# Shaping a minibinder against an algal Cx9C protein

The target is the IMS import disulfide relay-system CHCH-CHCH-like Cx9C domain-containing protein from Chlorellaceae, a family of green algae. The site is a mostly helical surface that mixes exposed hydrophobic side chains with polar groups and positive charges.

Target sequence: MWPFKGEKPLTEEQQARLRRKCGLMVVTLRNCLAANKTRPGTCNNLDTQVVHCYAEVLDPALAAAHEDCFTKAVNSRRDPPYTACQGQAQAMRSALAKRKLYPFADR

Starting minibinder, 77 residues: SPLKKLEKKYKKYKKEAKKAKKKELLGLAKQIAALKKEMRELYAAAEQAGGMEKVMEKLEDLYQESDQLWQEVKKMQ

The binder initially lays its second and third helices across the site. At one end, its Y43, E60 and Y63 gather around target L24. In the middle, its K36 and D67 hydrogen-bond to target Q49, and at the other end its K74 meets target F70.

All the structures and binding outcomes here come from computation, and none has been measured. Each mutant is made from, and compared with, the best design so far, called the template. Mutations always refer to binder residues.

## Where helices 2 and 3 meet the target

The first mutant combines A44->K and Q71->N, and the predicted result is a large loss in binding. On helix 2, the lysine still lies against target R20, as the alanine did. On helix 3, N71 hydrogen-bonds to target N45, where Q71 simply rested against it. Binder R40 also loses contact with target L24 and the K21 backbone. A long, positive side chain beside an arginine is a plausible problem, though neither mutation is tested alone.

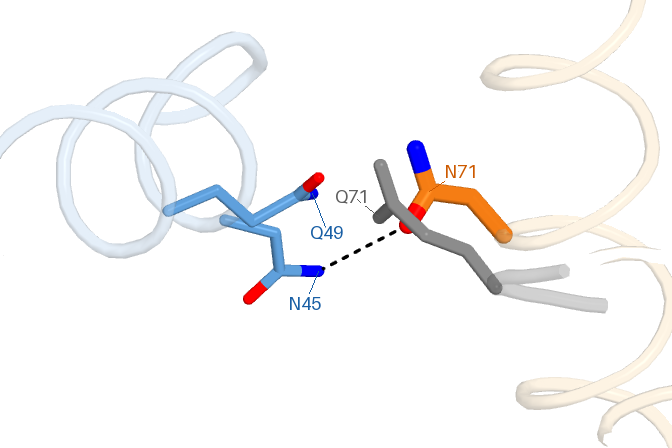
Q71->N is shown near target N45 and Q49, with the old side chain gray, the new one orange and target residues blue. In every panel, a dashed line is a polar contact in that particular model; the text goes by what most predictions agree on, which may be fewer bonds.

With E47->D and Q64->Y, the modelled interaction is strengthened. Binder E47 only grazed target R19, whereas D47 forms a salt bridge with it. Binder Q64 hardly reached target T28, whereas Y64 covers T28, C32 and L46, probably because its ring offers a broad surface for packing. Either mutation could contribute, and both are carried into the new template.

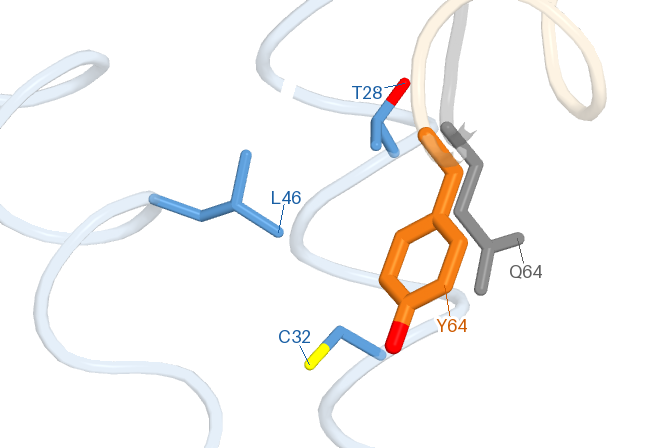
Q64->Y is shown with target T28, C32 and L46.

Set against that template, the mutant with E60->D and Y63->I is predicted to bind far more weakly. On helix 3, E60 lay against target L24 and V27, and Y63 against L24, M25 and T28. The mutant cannot be placed reliably on the target, so its contacts are unknown. Both replacements are shorter and may leave this hydrophobic patch poorly covered.

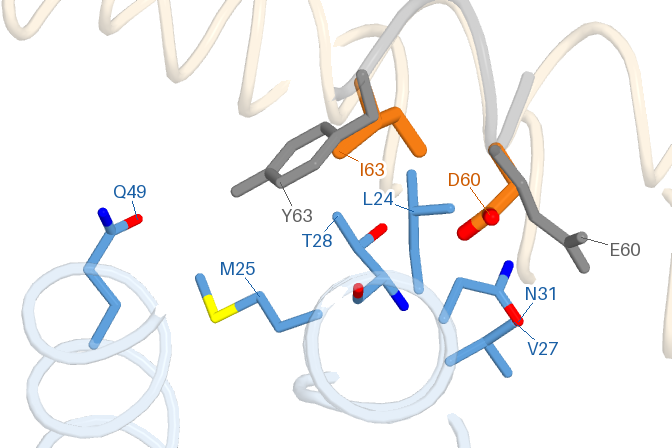
E60->D and Y63->I are overlaid on the template's pose, with target L24, M25, V27, T28, N31 and Q49.

The pair L59->F and Y63->L is computed to be strongly affinity-reducing. Binder L59 sat at the fringe of target L24, with Y63 providing much more contact, and again no dependable arrangement emerges. An aromatic ring one helical turn away apparently cannot stand in for the tyrosine, although the phenylalanine could also cause trouble of its own.

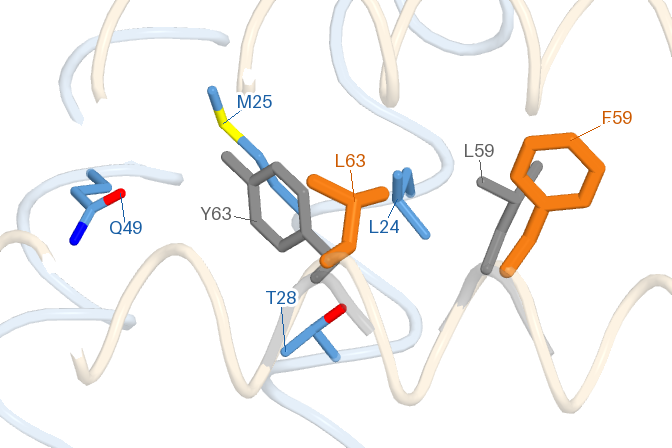
Y63->L and L59->F are overlaid on the template's pose, with target L24, M25, T28 and Q49.

## The binder's tail and the middle of the site

For Q77->D, the predicted result is a gain in binding over the template. The binder's terminal glutamine only brushed R77, in a target loop, while aspartate settles against it and forms a salt bridge. Complementary charge is the likely benefit. Elsewhere, binder Y63 gains a hydrogen bond to target Q49, binder D67 gains one to target N45, and binder W70 meets target V74. D77 joins D47 and Y64 in the template.

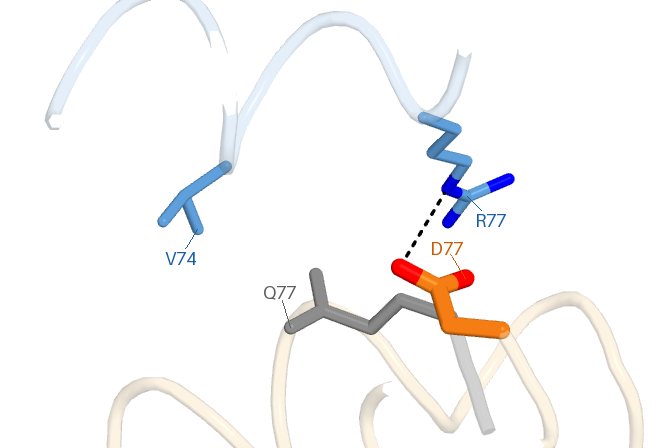
Q77->D is shown with target V74 and R77.

In the K36->R mutant, the modelled interaction is greatly weakened. This helix 2 position keeps both its charge and its hydrogen bond to target Q49. However, binder Y63 loses its own bond to Q49, and one between binder K30 and target N75 disappears. Arginine's broader tip may fit poorly where several side chains share a partner.

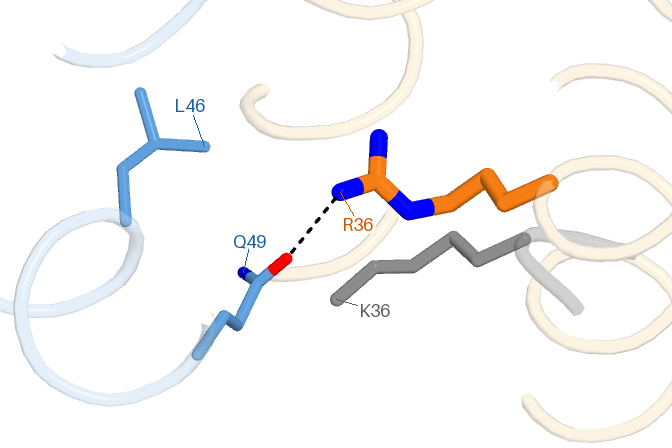
K36->R is shown with target L46 and Q49.

Compared with the template, the mutant with L59->M and Y63->A is expected to bind far more weakly. Alanine removes both the ring that covered target L24, M25 and T28 and the hydroxyl that reached Q49, and no trustworthy complex is obtained. Every replacement of binder Y63 so far has had this effect, which suggests that the tyrosine matters, though each came with a second mutation.

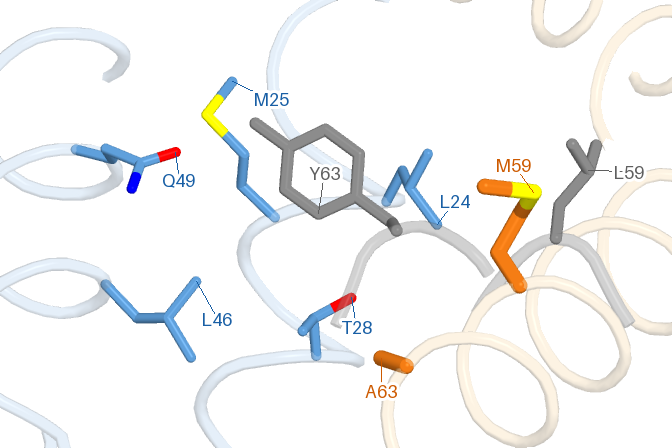
Y63->A and L59->M are overlaid on the template's pose, with target L24, M25, T28, L46 and Q49.

## The flanks and the surface around target L46

The reversal D47->E is predicted to be strongly affinity-reducing. Glutamate still touches target R19, but the salt bridge is gone, and nearby binder Y43 loses contact with target G23. This isolates one half of the earlier double mutation and shows that the predictions favor aspartate here. Since the charge is unchanged, the shorter side chain probably positions it better.

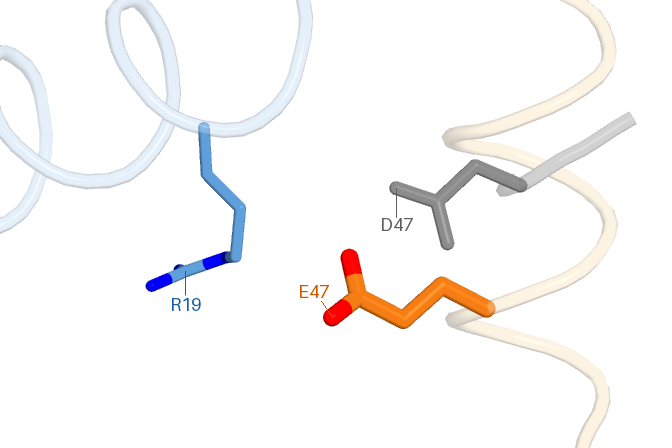
D47->E is shown with target R19.

For L26->I with K74->E, the computed result is a loss in binding. On helix 2, residue 26 shifts from target V74 to R77. On helix 3, E74 stays against target P81 but gives up the lysine's packing and backbone hydrogen bond with target V74. Glutamate cannot donate that bond as lysine does, so a looser hold on V74 from both sides may explain the loss.

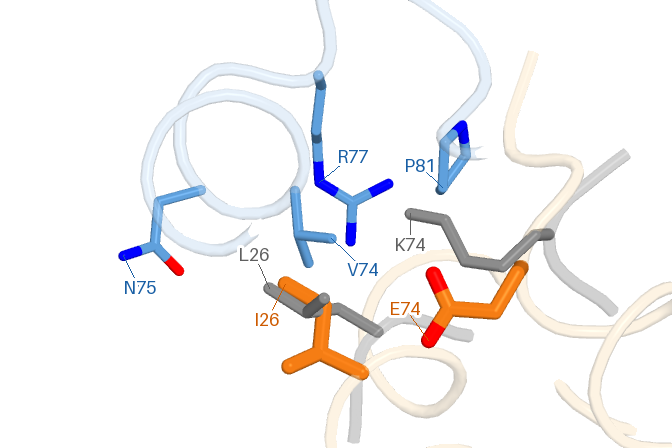
K74->E and L26->I are shown with target V74, N75, R77 and P81.

With Y64->R, the predicted interaction is greatly weakened. The tyrosine spanned target T28, C32 and L46, while the arginine mutant has no well-defined position on the target. A flexible, charged side chain seems a poor substitute for a ring on this largely nonpolar surface.

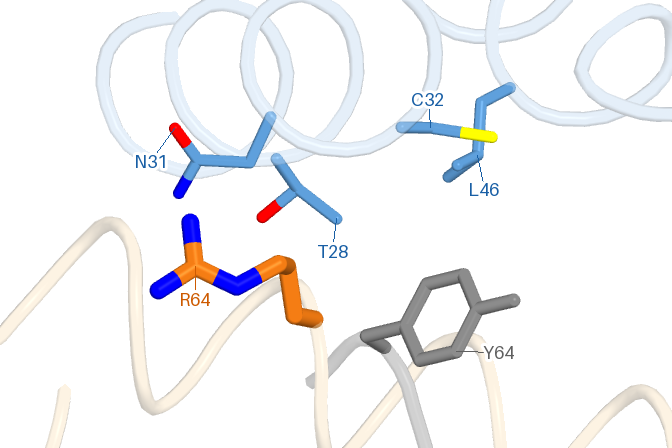
Y64->R is overlaid on the template's pose, with target T28, N31, C32 and L46.

Against the template, the mutant with M39->L and D77->Q is predicted to bind more weakly. Binder residue 39 only skims target L24 in either form. Restoring the terminal glutamine removes the salt bridge to target R77 and leaves no lasting contact there. That is the likelier cause, since the opposite change helped on its own.

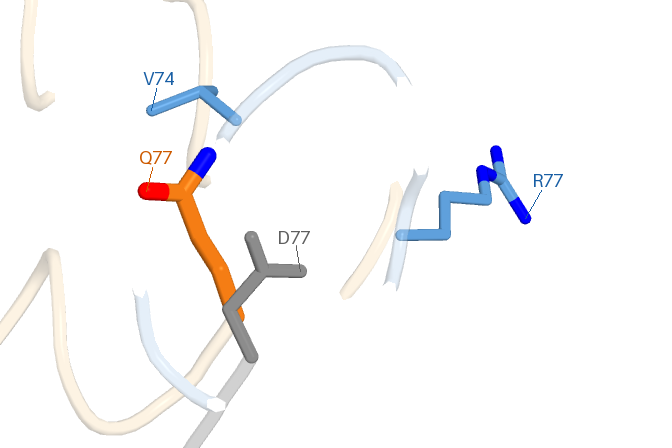
D77->Q is shown with target V74 and R77.

Y64->S comes out as strongly affinity-reducing in the prediction, with no reliable placement of the binder. Serine keeps a hydroxyl but is too small to span target T28, C32 and L46. Taken with the arginine result, this suggests that neither length nor a hydroxyl replaces the ring's packing surface.

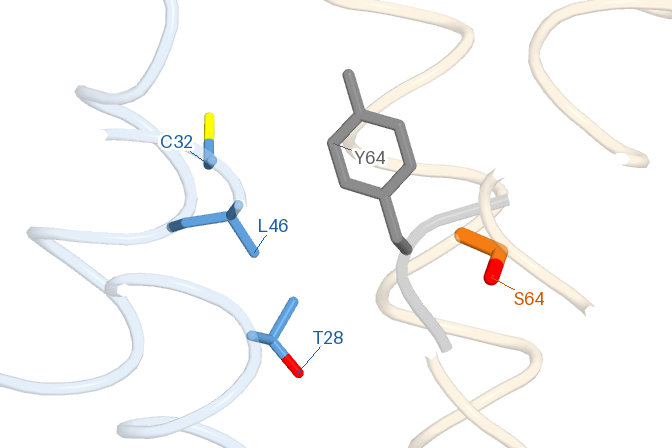
Y64->S is shown with target T28, C32 and L46.

## Around the target's R77 loop

For K22->Y, the predicted result is a large loss in binding. The lysine, early in helix 2, made only glancing contact with target R77, and the tyrosine finds no consistent partner. Binder L26 and K30 lose their contacts with target V74 and N75, respectively, but the contacts at position 22 itself do not explain so large an effect.

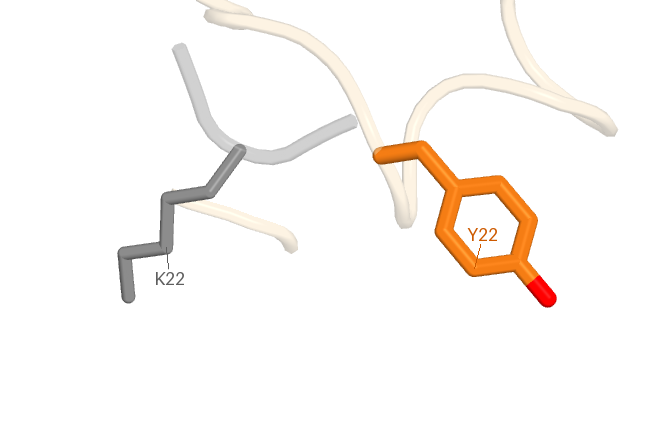
K22->Y is shown with the template overlaid on the mutant's pose and no target residue close enough to draw.

In the L26->W mutant, the modelled interaction is weakened. Leucine rested on target V74, whereas tryptophan merely grazes N75. Target V74 also loses its packing with binder W70 and its backbone hydrogen bond with binder K74. The large ring may be too bulky for this cluster.

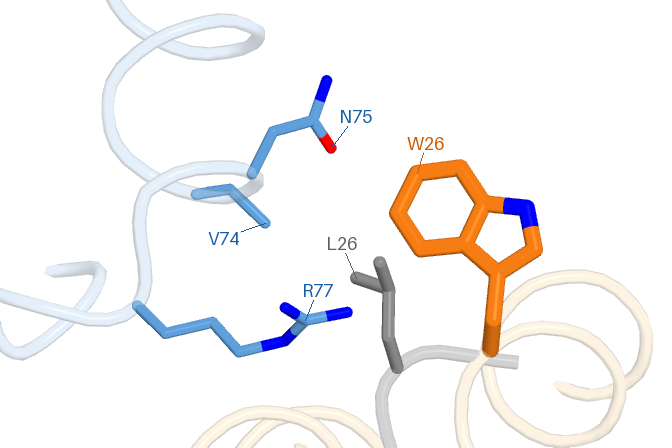
L26->W is shown with target V74, N75 and R77.

Next to the template, D77->N is expected to bind more weakly. Asparagine has nearly the shape of aspartate but no charge, and it keeps neither the salt bridge nor any persistent contact with target R77. This close comparison points to charge as the useful feature of the binder's tail.

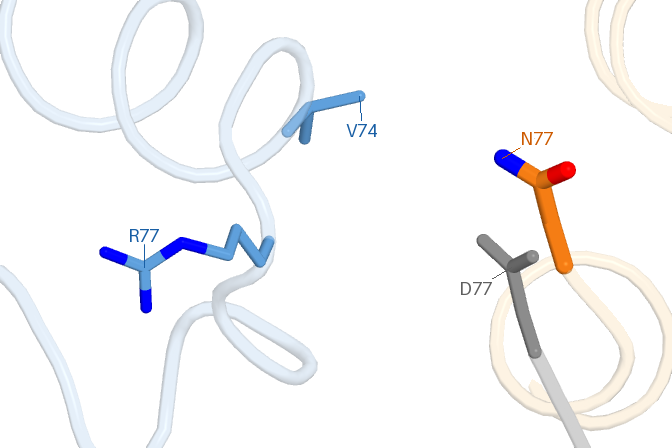
D77->N is shown with target V74 and R77.

## Across the helical face and back to the tail

Together, A44->F and E60->V are computed to be strongly affinity-reducing, and the binder sits differently on the target. Its residue 44 moves from target R20 to N45, Q49, F70 and Y82, while its residue 60 moves from target L24 and V27 to R77 and P81. These new contacts reflect the rearrangement and bring no overall benefit. Both larger replacements for binder A44 accompany large losses, hinting at limited room, but neither is tested alone.

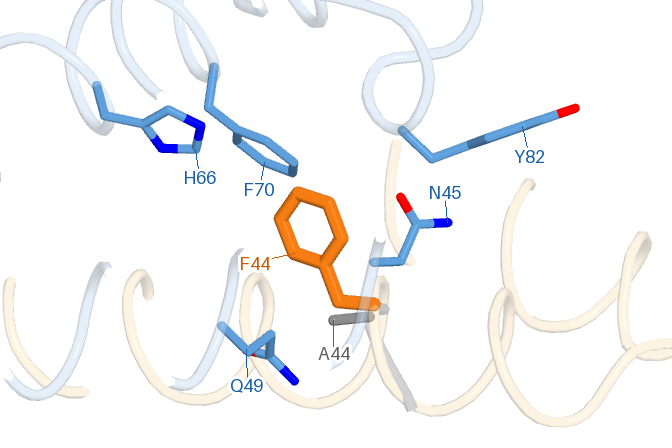
A44->F is shown with the template overlaid on the mutant's pose, beside target N45, Q49, H66, F70 and Y82.

For K36->E with R40->H, the predicted result is a large loss in binding. On helix 2, H40 keeps the arginine's contact with target M25 and adds L24, but E36 loses the hydrogen bond to target Q49 and finds no regular partner. Given the earlier sensitivity of position 36, losing its lysine may matter most, though the two effects cannot be separated.

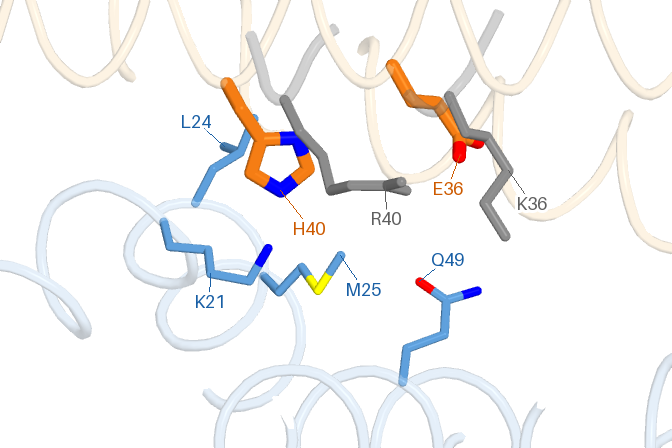
R40->H and K36->E are shown with target K21, L24, M25 and Q49.

With D77->H, the modelled interaction is weakened. Histidine still lies against target R77 and even hydrogen-bonds to it, but the salt bridge is lost. As with glutamine and asparagine, a polar side chain apparently cannot do the job of a negative one here.

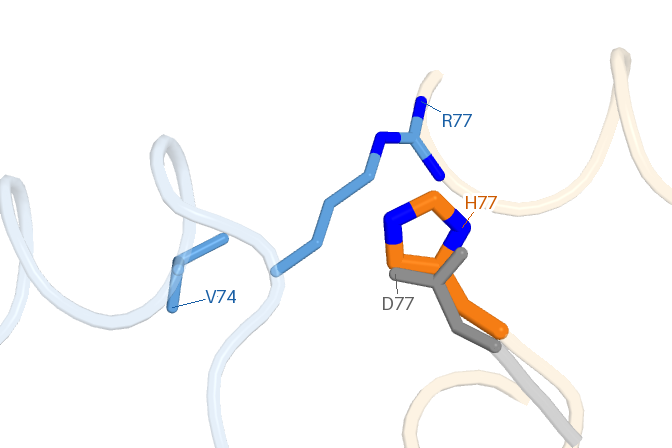
D77->H is shown with target V74 and R77.

Relative to the template, the mutant with K23->I and K75->H is predicted to bind far more weakly, and its position on the target is uncertain. Binder K23 scarcely reached target R77, and binder K75 had no stable contact, so direct contacts do not explain the result.

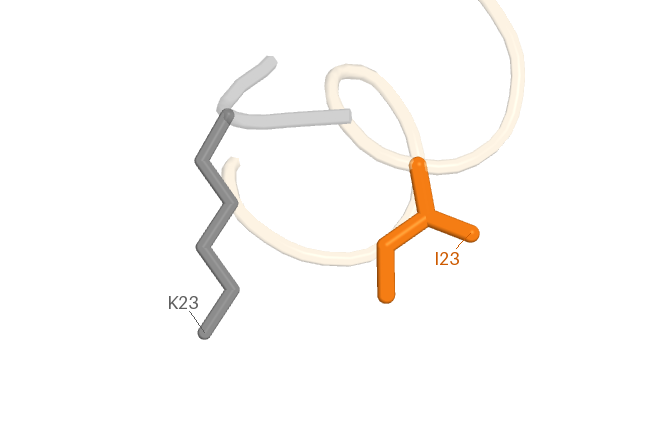
K23->I is overlaid on the template's pose, with no target residue close enough to draw.

## The whole interface

The best design carries E47->D, Q64->Y and Q77->D. It is predicted to bind far better than the starting design, and its interface is modelled with confidence.

Final sequence: SPLKKLEKKYKKYKKEAKKAKKKELLGLAKQIAALKKEMRELYAAADQAGGMEKVMEKLEDLYYESDQLWQEVKKMD

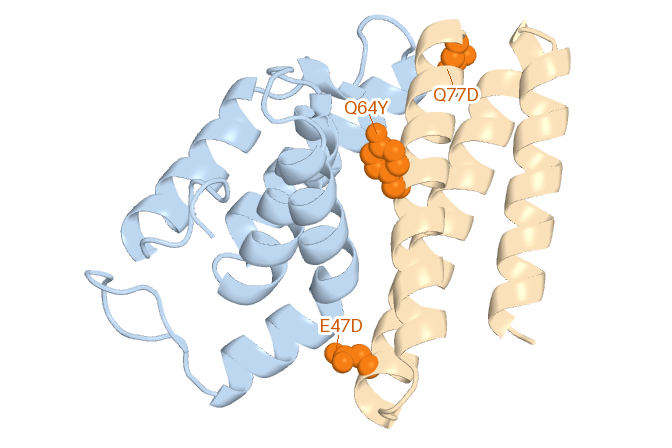
The final complex is shown with the target pale blue, the binder pale orange and the side chains that differ from the start as orange spheres.

The predictions favor a binder with aromatic packing in the middle and a negative charge at each end. Binder Y63 covers target L24, M25 and T28, while binder Y64 extends the packing to target C32 and L46. Aspartates at binder positions 47 and 77 pair with target R19 and R77. Side-chain length appears decisive at 47, and charge at 77.

They also favor keeping the hydrogen bonds from binder K36, Y63 and D67 to target Q49, along with the cluster of binder L26, W70 and K74 around target V74. The changes to avoid are removing the rings at binder positions 63 and 64, lengthening D47, neutralizing D77, and adding bulk at 26, 36 or, less certainly, 44. Even peripheral lysines such as binder K22 deserve caution, since a residue that hardly meets the target can still matter to predicted binding.